# Designing a minibinder for holo-[acyl-carrier-protein] synthase

The target is holo-[acyl-carrier-protein] synthase from Microbacterium.

Target sequence: MIVGIGVDLVDIPRFERSLARTPRLLDRLFTPAEQTLKRHSLAARYAAKEALIKALGGSDGVHWTDIEVASEPSGRPVFALAGETAATVEARGITAVHLSLSHDGGLATAYVVAEAPDAPMDASGAGASAGAVAEASVDPTGGAR

Starting binder: SSEEEFDEYFDEVIRELEEAGLEETLEAIARAKSDEEAIKAAKAHGLTHLEALEILFRLRERQ

The predicted pose of the binder on its target:
């Protein structure tokens, strides 16, 4: 089931000017692998990370450099999560994080959908009751040994 | 030049915060003991993560 959705929109020229004037942003926002990309590609990745944080409902336990936006061979963007951020996502029961990127007219946008399994199947009294009852019938004659 | 654009952009963001009456946000960023604390304060007042980082770096440079 869907447990979070996030969207973000980035002005690419403005983002590129920010990186040009404040190069230290690269190390705070992006992994070393991402920093080899062209600036307009980084704008989309910035949007993706903002959208992910929105889909998670906030930044607690989330670090920007734990989030890498990679490409599958097809060119499809995907998240690769590491460190505390991966642990936070896992602790929330999130099993899939979907990402879509688009750009047009000098804007980059990212959509993120976070999914968790449907409500857990009740391991209901059928199985648990049978096991508990069977255990209670154990013969206590261990002393005859 | 790009340096003049930096100063104009930064001054515009600061002016917008002051005009909106968000002086407490600027003070919280300046007094924050960690970058994480500063960024949280800025985002609580509607700034983007990028804007928060740029303000933080400029304030650190002016010290």
């Amino acid at each position: 089931m869907i447990v979070g959705i996030g969207v973000d929109l980035v002005d690419i020229p403005r983002f590129e000017r920010s990186l040009a004037r404040t190069p230290r942003l690269l190390d705070r926002l992006f992994t070393p692998a991402e920093q080899t990309l062209k600036r307009h590609s980084l704008a989309a990745r910035y949007a993706a990370k903002e959208a992910l944080i929105k889909a998670l409902g906030g930044s607690d336990g989330v670090h920007w450099t734990d989030i890498e936006v990679a490409s599958e061979p097809s060119g499809r963007p995907v998240f690769a999560l590491a460190g505390e951020t991966a642990a936070t996502v896992e602790a929330r029961g999130i099993t899939a994080v979907h990402l879509s990127l688009s750009h047009d007219g000098g804007l980059a946008t990212a959509y993120v959908v976070a999914e968790a399994p449907d409500a857990p199947m009740d391991a209901s009294g059928a199985g648990a009751s049978a096991g508990a009852v069977a255990e209670a019938s154990v013969d206590p004659t261990g002393g005859a040994r | 030049s790009s340096e003049e654009e930096f100063d104009e952009y930064f001054d515009e963001v600061i002016r917008e915060l002051e005009e909106a009456g968000l002086e407490e946000t600027l003070e919280a960023i300046a007094r924050a003991k960690s970058d994480e604390e500063a960024i949280k304060a800025a985002k609580a007042h509607g700034l983007t993560h990028l804007e928060a980082l740029e303000i933080l770096f400029r304030l650190r440079e002016r010290q």

All structures and binding effects here are model predictions rather than measurements, so experiments could tell a different story.

## Step 1. What does T48->S do to the starting binder?

The predicted effect is neutral. Binder T48 sits in a loop and only grazes the target's Y46 and E50. Serine, which keeps the hydroxyl and drops the methyl group, does the same, so the methyl seems to contribute little. The starting design remains the running best.

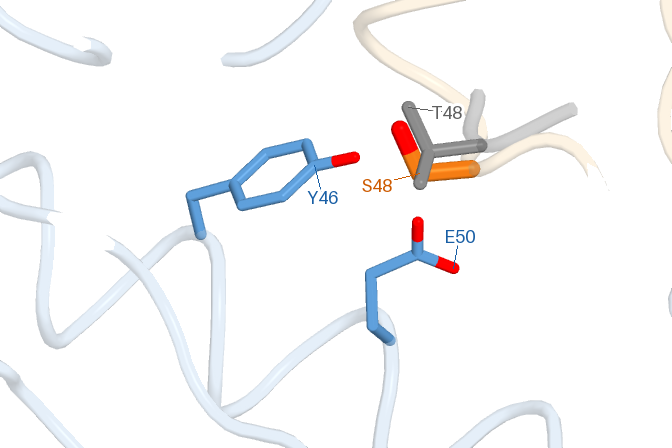
T48->S beside target Y46 and E50, with the old side chain in gray, the new one in orange and target residues in blue. Only one of the repeated predictions is pictured each time, with dashes for its possible hydrogen bonds; only those that persist from model to model count as bonds in the text.

## Step 2. How does the binder take K40->M + L53->Y?

The predicted effect is negative, and the pair is dropped. Binder K40, on helix 3, forms a salt bridge with target D60, while binder L53, on helix 4, nestles against target L25, R28 and L29. After the swaps, the binder cannot be placed with confidence. Methionine has no charge to offer D60, and tyrosine may be too bulky for the leucine's spot, but this step cannot separate the two.

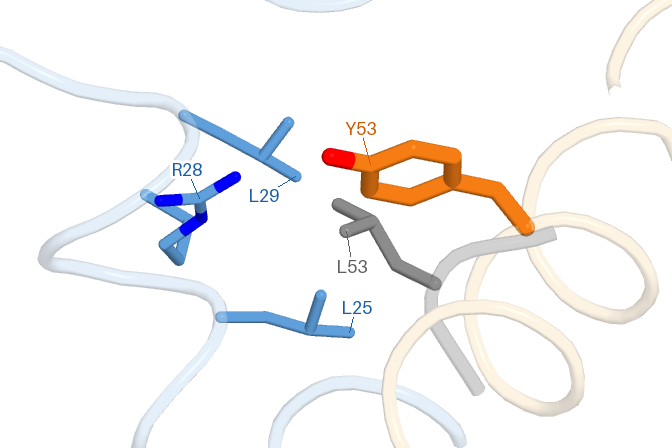
L53->Y with target L25, R28 and L29.

## Step 3. What comes of L50->I?

This swap has a positive predicted effect and gives a new running best. On binder helix 4, L50 lies against target S18, L25 and Y46. Isoleucine keeps the Y46 contact, including a backbone hydrogen bond, but trades S18 and L25 for F15 and L29. Nearby, binder H49 now leans on target Y46, and binder E54 on target T22.

The two side chains are the same size and differ in where they branch, so the gain plausibly comes from a better fit to this hydrophobic patch.

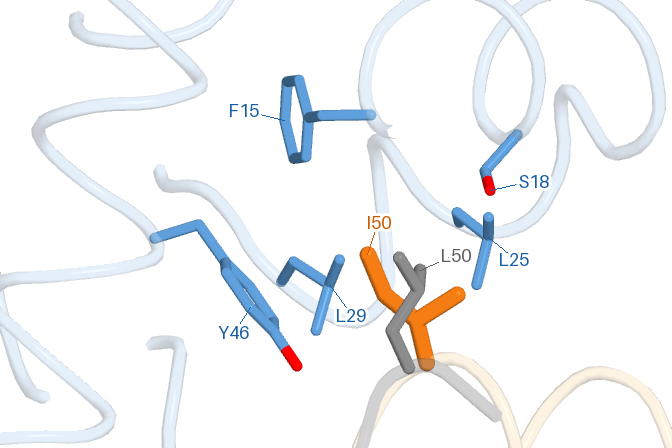
L50->I among target F15, S18, L25, L29 and Y46.

## Step 4. What happens with E54->S?

Here the predicted effect is negative. In the running best, E54 on binder helix 4 makes a salt bridge with target R21 and both touches and hydrogen-bonds to target T22. With serine, no reliable binding arrangement emerges. The short, uncharged side chain probably cannot stand in for glutamate's reach and charge, and E54 stays.

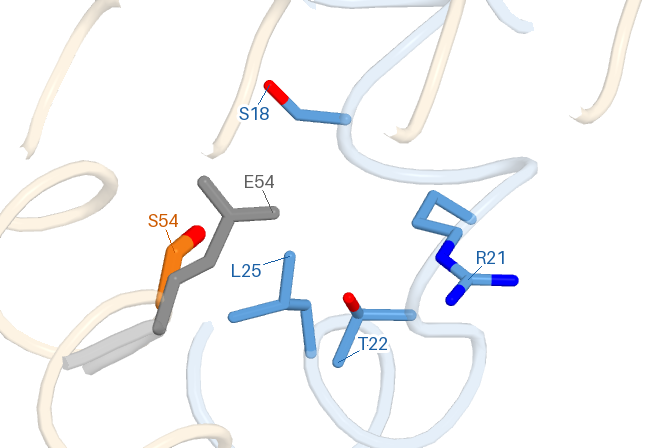
E54->S with target S18, R21, T22 and L25.

## Step 5. Does E61->A change anything?

The predicted effect is essentially nil. Binder E61, near the end of helix 4, pairs with target R24, whereas alanine makes no lasting contact. Salt bridges at an interface's edge often add little because water competes for both charges, which may be the case here. The running best keeps E61.

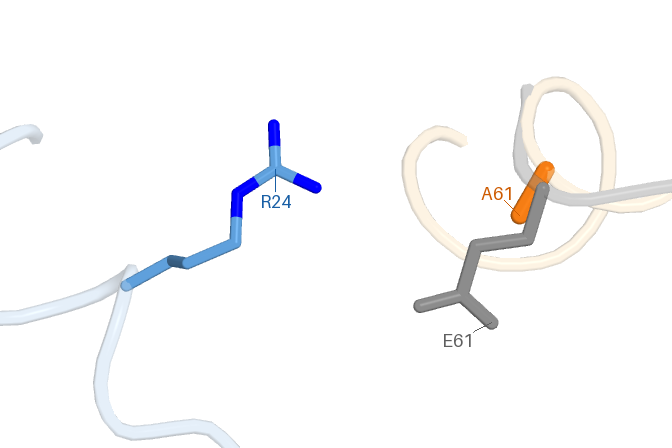
E61->A next to target R24.

## Step 6. Where does E54->N lead?

It leads to a negative predicted effect and is set aside. Asparagine preserves the hydrogen bond to target T22, but loses the close packing there and the salt bridge to target R21. Binder F57 picks up a contact with target L25, which is not enough to compensate. As with serine, a shorter, neutral polar group seems a poor substitute for glutamate.

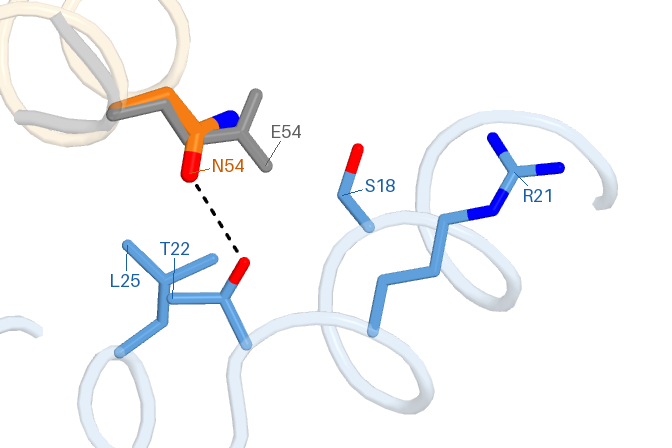
E54->N with target S18, R21, T22 and L25.

## Step 7. How does L53->F fare?

The predicted effect is strongly negative, so leucine stays. Binder L53 fits against target L25, R28 and L29, and with phenylalanine in its place the binder's position becomes uncertain. Both residues are hydrophobic, which points to shape: a broad, rigid ring may not fit where leucine does. The tyrosine in step 2 could have had the same problem.

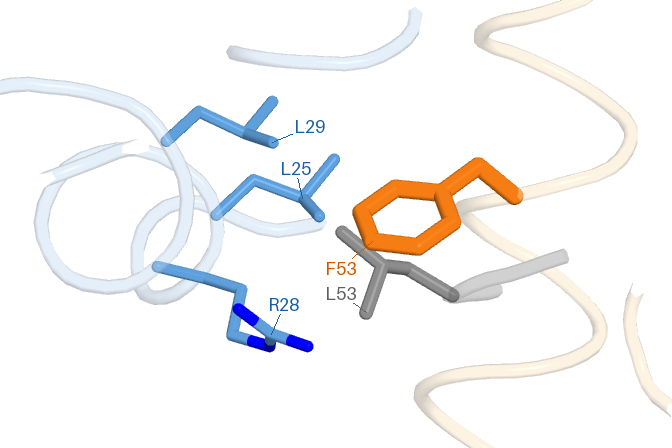
L53->F against target L25, R28 and L29.

## Step 8. What about Y9->N + I50->N?

Together they have a negative predicted effect, and neither is kept. Y9, on binder helix 1, rests against target R21 and hydrogen-bonds to it, while binder I50 contacts target F15, L29 and Y46. The double variant has no dependable docked structure. Placing a polar amide in a hydrophobic patch is a likely cost, though losing the tyrosine may matter too.

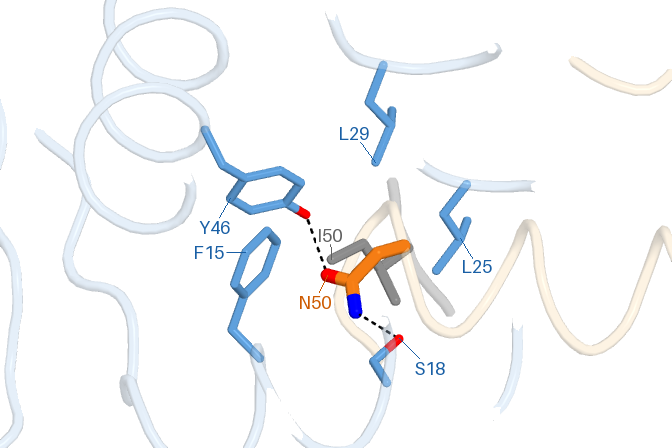
I50->N among target F15, S18, L25, L29 and Y46.

## Step 9. What is the effect of E8->K?

The prediction is neutral, leaving the running best as it is. Position 8 on binder helix 1 makes no persistent contact with the target as either glutamate or lysine, which probably explains why reversing its charge goes unnoticed.

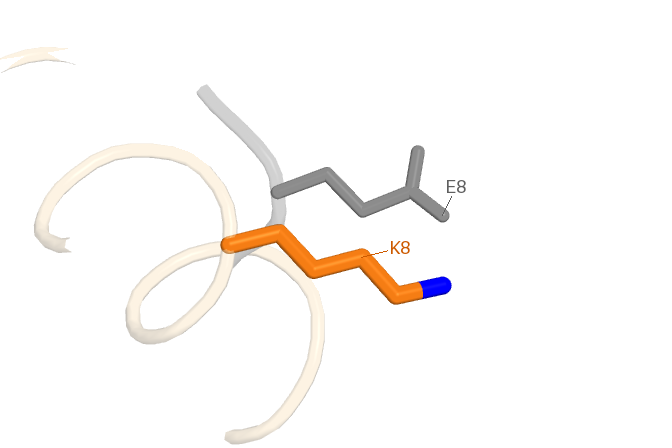
E8->K, with no target residue near enough to draw.

## Step 10. How does F6->R + H49->A play out?

The predicted effect is positive, and both swaps join the running best. On binder helix 1, R6 lies along target R21 as F6 did, and adds a hydrogen bond to its backbone. On binder helix 4, A49 still touches target Y46 and W64 and keeps the backbone hydrogen bond to Y46, but gives up the histidine's hydrogen bonds to target E50 and W64.

Elsewhere, binder F10, D35 and E36 gain packing with target R21, R28 and H63, respectively, while binder I50 loses touch with target L29. A smaller residue at 49 may let the binder settle differently, or the arginine may be responsible. The credit belongs to the pair.

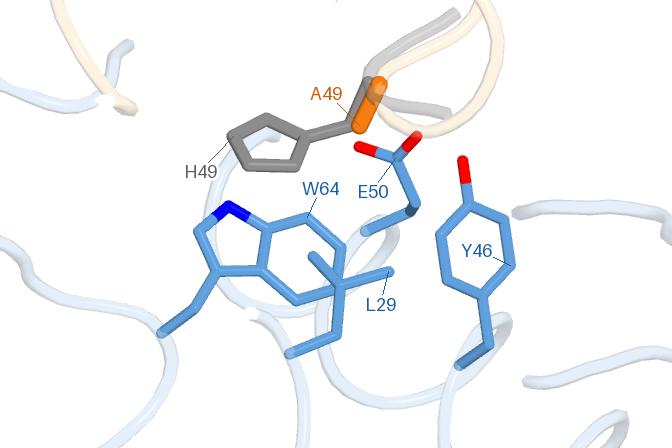
H49->A with target L29, Y46, E50 and W64.

## Step 11. What does Y9->E do?

The predicted effect is about even, and the swap is not adopted. Binder Y9 now only brushes target R21, whereas glutamate forms salt bridges with target R17 and R21. Binder R58 gains a hydrogen bond to the R21 backbone as binder R6 loses its own. Binder I50 regains target L29, but binder L53 loses target L25. The gains and losses may simply cancel.

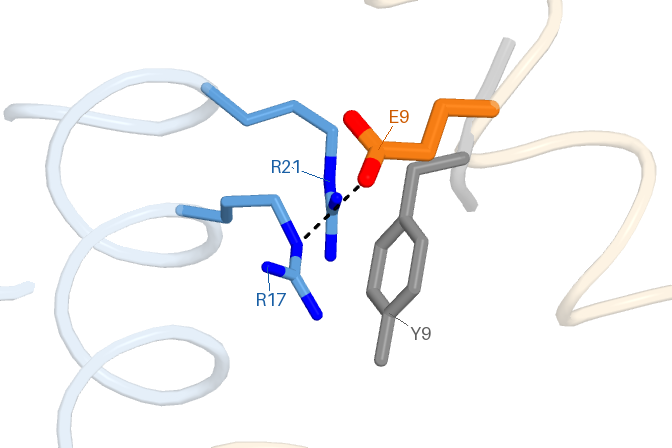
Y9->E near target R17 and R21, with the old binder overlaid on the new pose.

## Step 12. How does the design respond to D35->W?

With a strongly negative predicted effect, so aspartate stays. D35, on binder helix 3, sits against target R28 and forms a salt bridge with it. Tryptophan keeps the contact but cannot pair with the charge, and binder R6 also loses its hydrogen bond to the target R21 backbone. The result suggests that R28 prefers an acidic partner, although the ring's bulk could also be to blame.

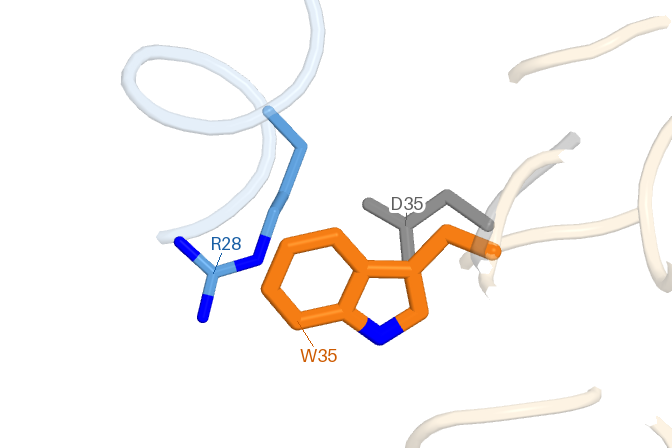
D35->W beside target R28.

## Step 13. What follows from L17->K?

Its predicted effect is positive, and K17 enters the running best. Neither leucine nor lysine at this spot on binder helix 1 holds a contact with the target. The only change at the interface is a loss, the hydrogen bond from binder R6 to the target R21 backbone, so the contacts do not explain the gain.

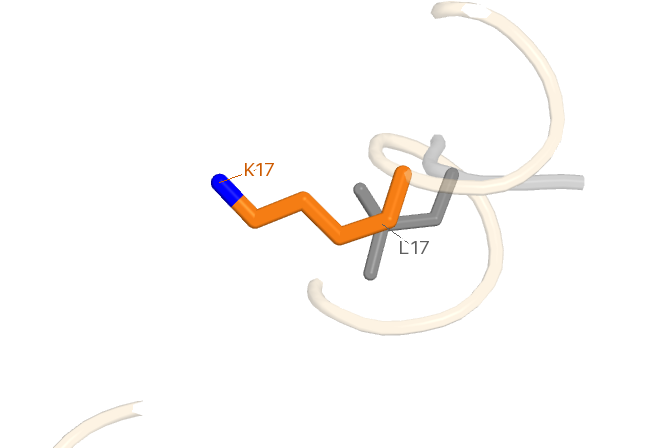
L17->K, with no target residue within drawing range.

## Step 14. What does Y9->E do with K17 in place?

The predicted effect is negative, and tyrosine is retained. In this running best, binder Y9 rests against target R21. Glutamate finds no stable partner, forming neither of the salt bridges seen in step 11, and binder I50 loses a contact with target L25. The value of a swap evidently depends on its background, perhaps here because it removes a contact without supplying another.

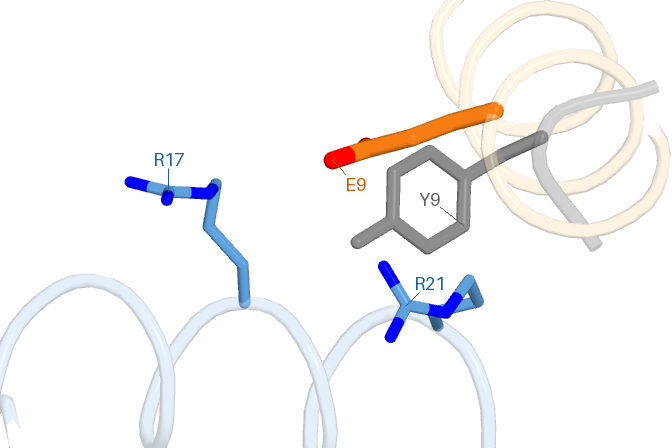
Y9->E near target R17 and R21, with the previous binder superimposed on the new pose.

## Step 15. What does T48->S do in the current background?

The predicted effect is neutral, as in step 1. Threonine and serine in this binder loop both just skim target Y46 and E50, so there seems little to choose between them. T48 stays.

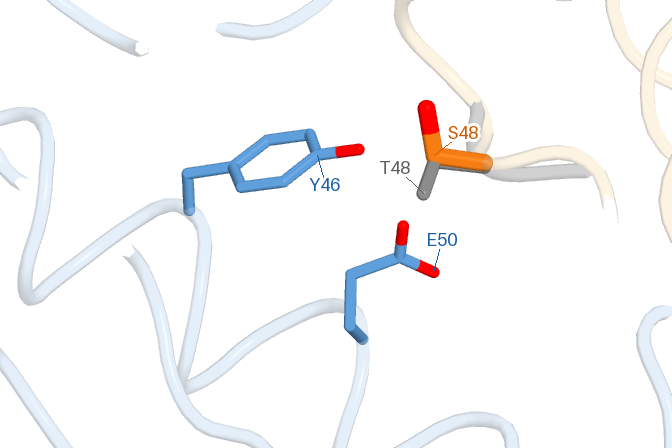
T48->S alongside target Y46 and E50.

## Step 16. How does E54->L turn out?

This swap is strongly negative in its predicted effect and is discarded. Leucine still touches target T22, but loses glutamate's hydrogen bond there, its salt bridge to target R21 and its contact with target L25. Other contacts shift: binder F10 moves from target R21 to T22, binder I50 moves from target L25 to L29, and binder Y9 hydrogen-bonds to target S18.

Serine, asparagine and leucine all fall short, which suggests that this position needs glutamate's combination of length, charge and hydrogen bonding.

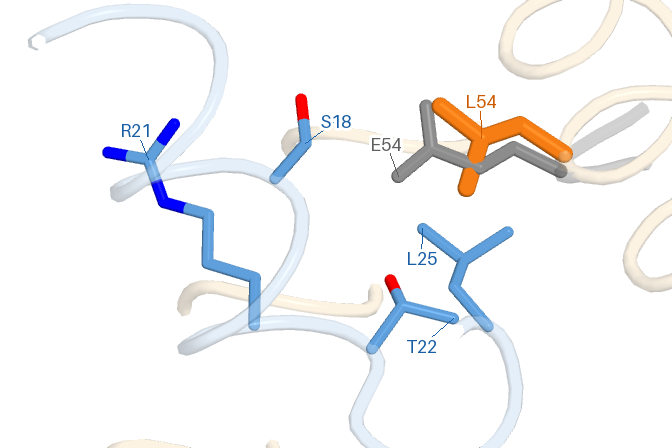
E54->L with target S18, R21, T22 and L25.

## Step 17. What happens with K43->Y?

The predicted effect is positive, making this the running best. K43, on binder helix 3, forms a salt bridge with target E50. Tyrosine hydrogen-bonds to that glutamate instead and lays its ring against target E50, I53 and S59. Binder A49 loses its packing with target Y46, and binder E54 lets go of target T22. The ring's broader contact, combined with a polar link to E50, probably outweighs these losses.

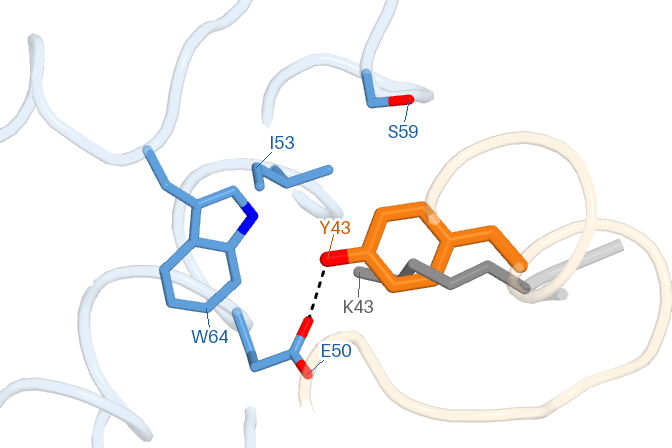
K43->Y with target E50, I53, S59 and W64.

## Step 18. What comes of T48->K + A49->L?

A strongly negative predicted effect rules the pair out. Where binder T48 hardly meets the target, K48 forms a salt bridge with target D8, hydrogen-bonds to the target L9 backbone and presses against target Y46. Binder L49 keeps alanine's contacts and adds target L29. Binder I50 and E54 also gain contacts, but binder R6 and F10 both come away from target R21.

The larger side chains may shift the binder and loosen helix 1, though neither swap can be singled out. New contacts alone do not guarantee a better prediction.

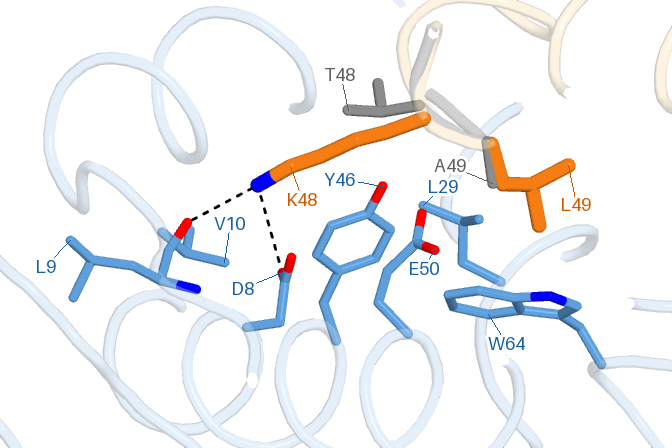
T48->K + A49->L with target D8, L9, V10, L29, Y46, E50 and W64.

## Step 19. How does A20->R fare?

The predicted effect is negative, so alanine remains. Position 20 on binder helix 1 has no sustained target contact before or after the swap. Binder Y9 gains a hydrogen bond to target R21, and binder E54 recovers its contacts with target T22, so the interface offers no clear reason for the decline.

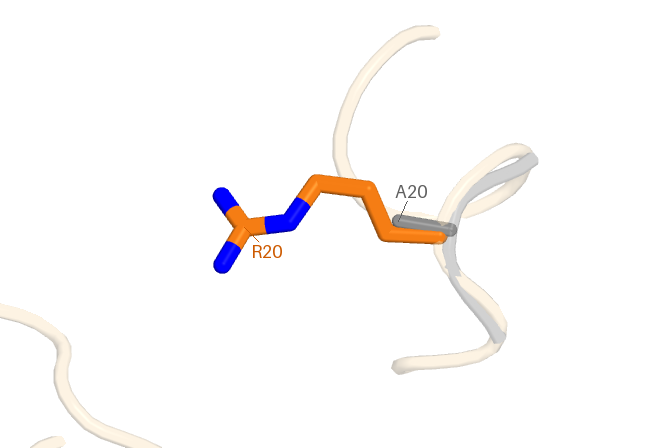
A20->R, with no target residue close enough to show.

## The best design and what the target wants

The overall best comes from step 17 and carries F6->R + L17->K + K43->Y + H49->A + L50->I. It is predicted to be far better than the start, and its interface is modelled with confidence.

Final binder: SSEEERDEYFDEVIREKEEAGLEETLEAIARAKSDEEAIKAAYAHGLTAIEALEILFRLRERQ

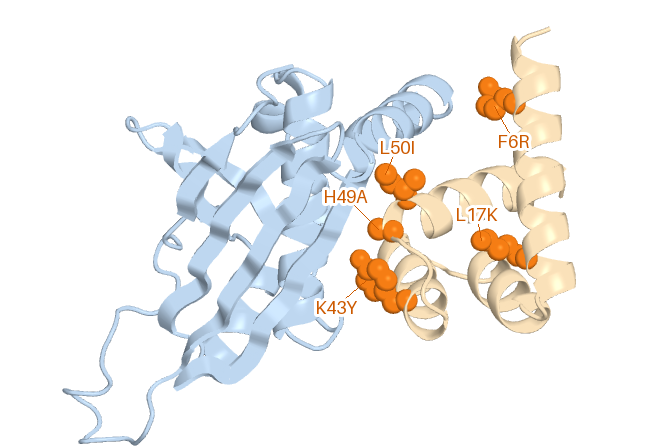
The final complex, with the target in pale blue, the binder in pale orange and side chains that differ from the start as orange spheres.

At the center, the predictions favor aliphatic side chains on binder helix 4: isoleucine at 50 against target F15, L25, L29 and Y46, and leucine at 53 against target L25 and L29. Binder A49 meets target W64 and makes backbone hydrogen bonds to Y46 and E50, although alanine is favored only as part of a paired swap. Glutamate at binder 54 beats every alternative tried, even though it ends up hydrogen-bonded to target S18 instead of paired with R21.

On binder helix 3, they favor aspartate at 35 opposite target R28, and tyrosine at 43 against target E50, I53 and S59. Binder E36 with target H63, K40 with target D60, and F57 with target T22, R24 and R28 also contribute contacts, but none is tested alone. On binder helix 1, R6, Y9 and F10 gather around target R21, and lysine at 17 helps for reasons the contacts do not reveal.

The predictions argue against aromatic rings at binder 53, tryptophan at 35, shorter polar or hydrophobic residues at 54, and arginine at 20. They also disfavor glutamate at 9 once K17 is present, asparagines at 9 and 50 together, and enlarging 48 and 49 at once. Lysine at 8, serine at 48 and alanine at 61 make little predicted difference.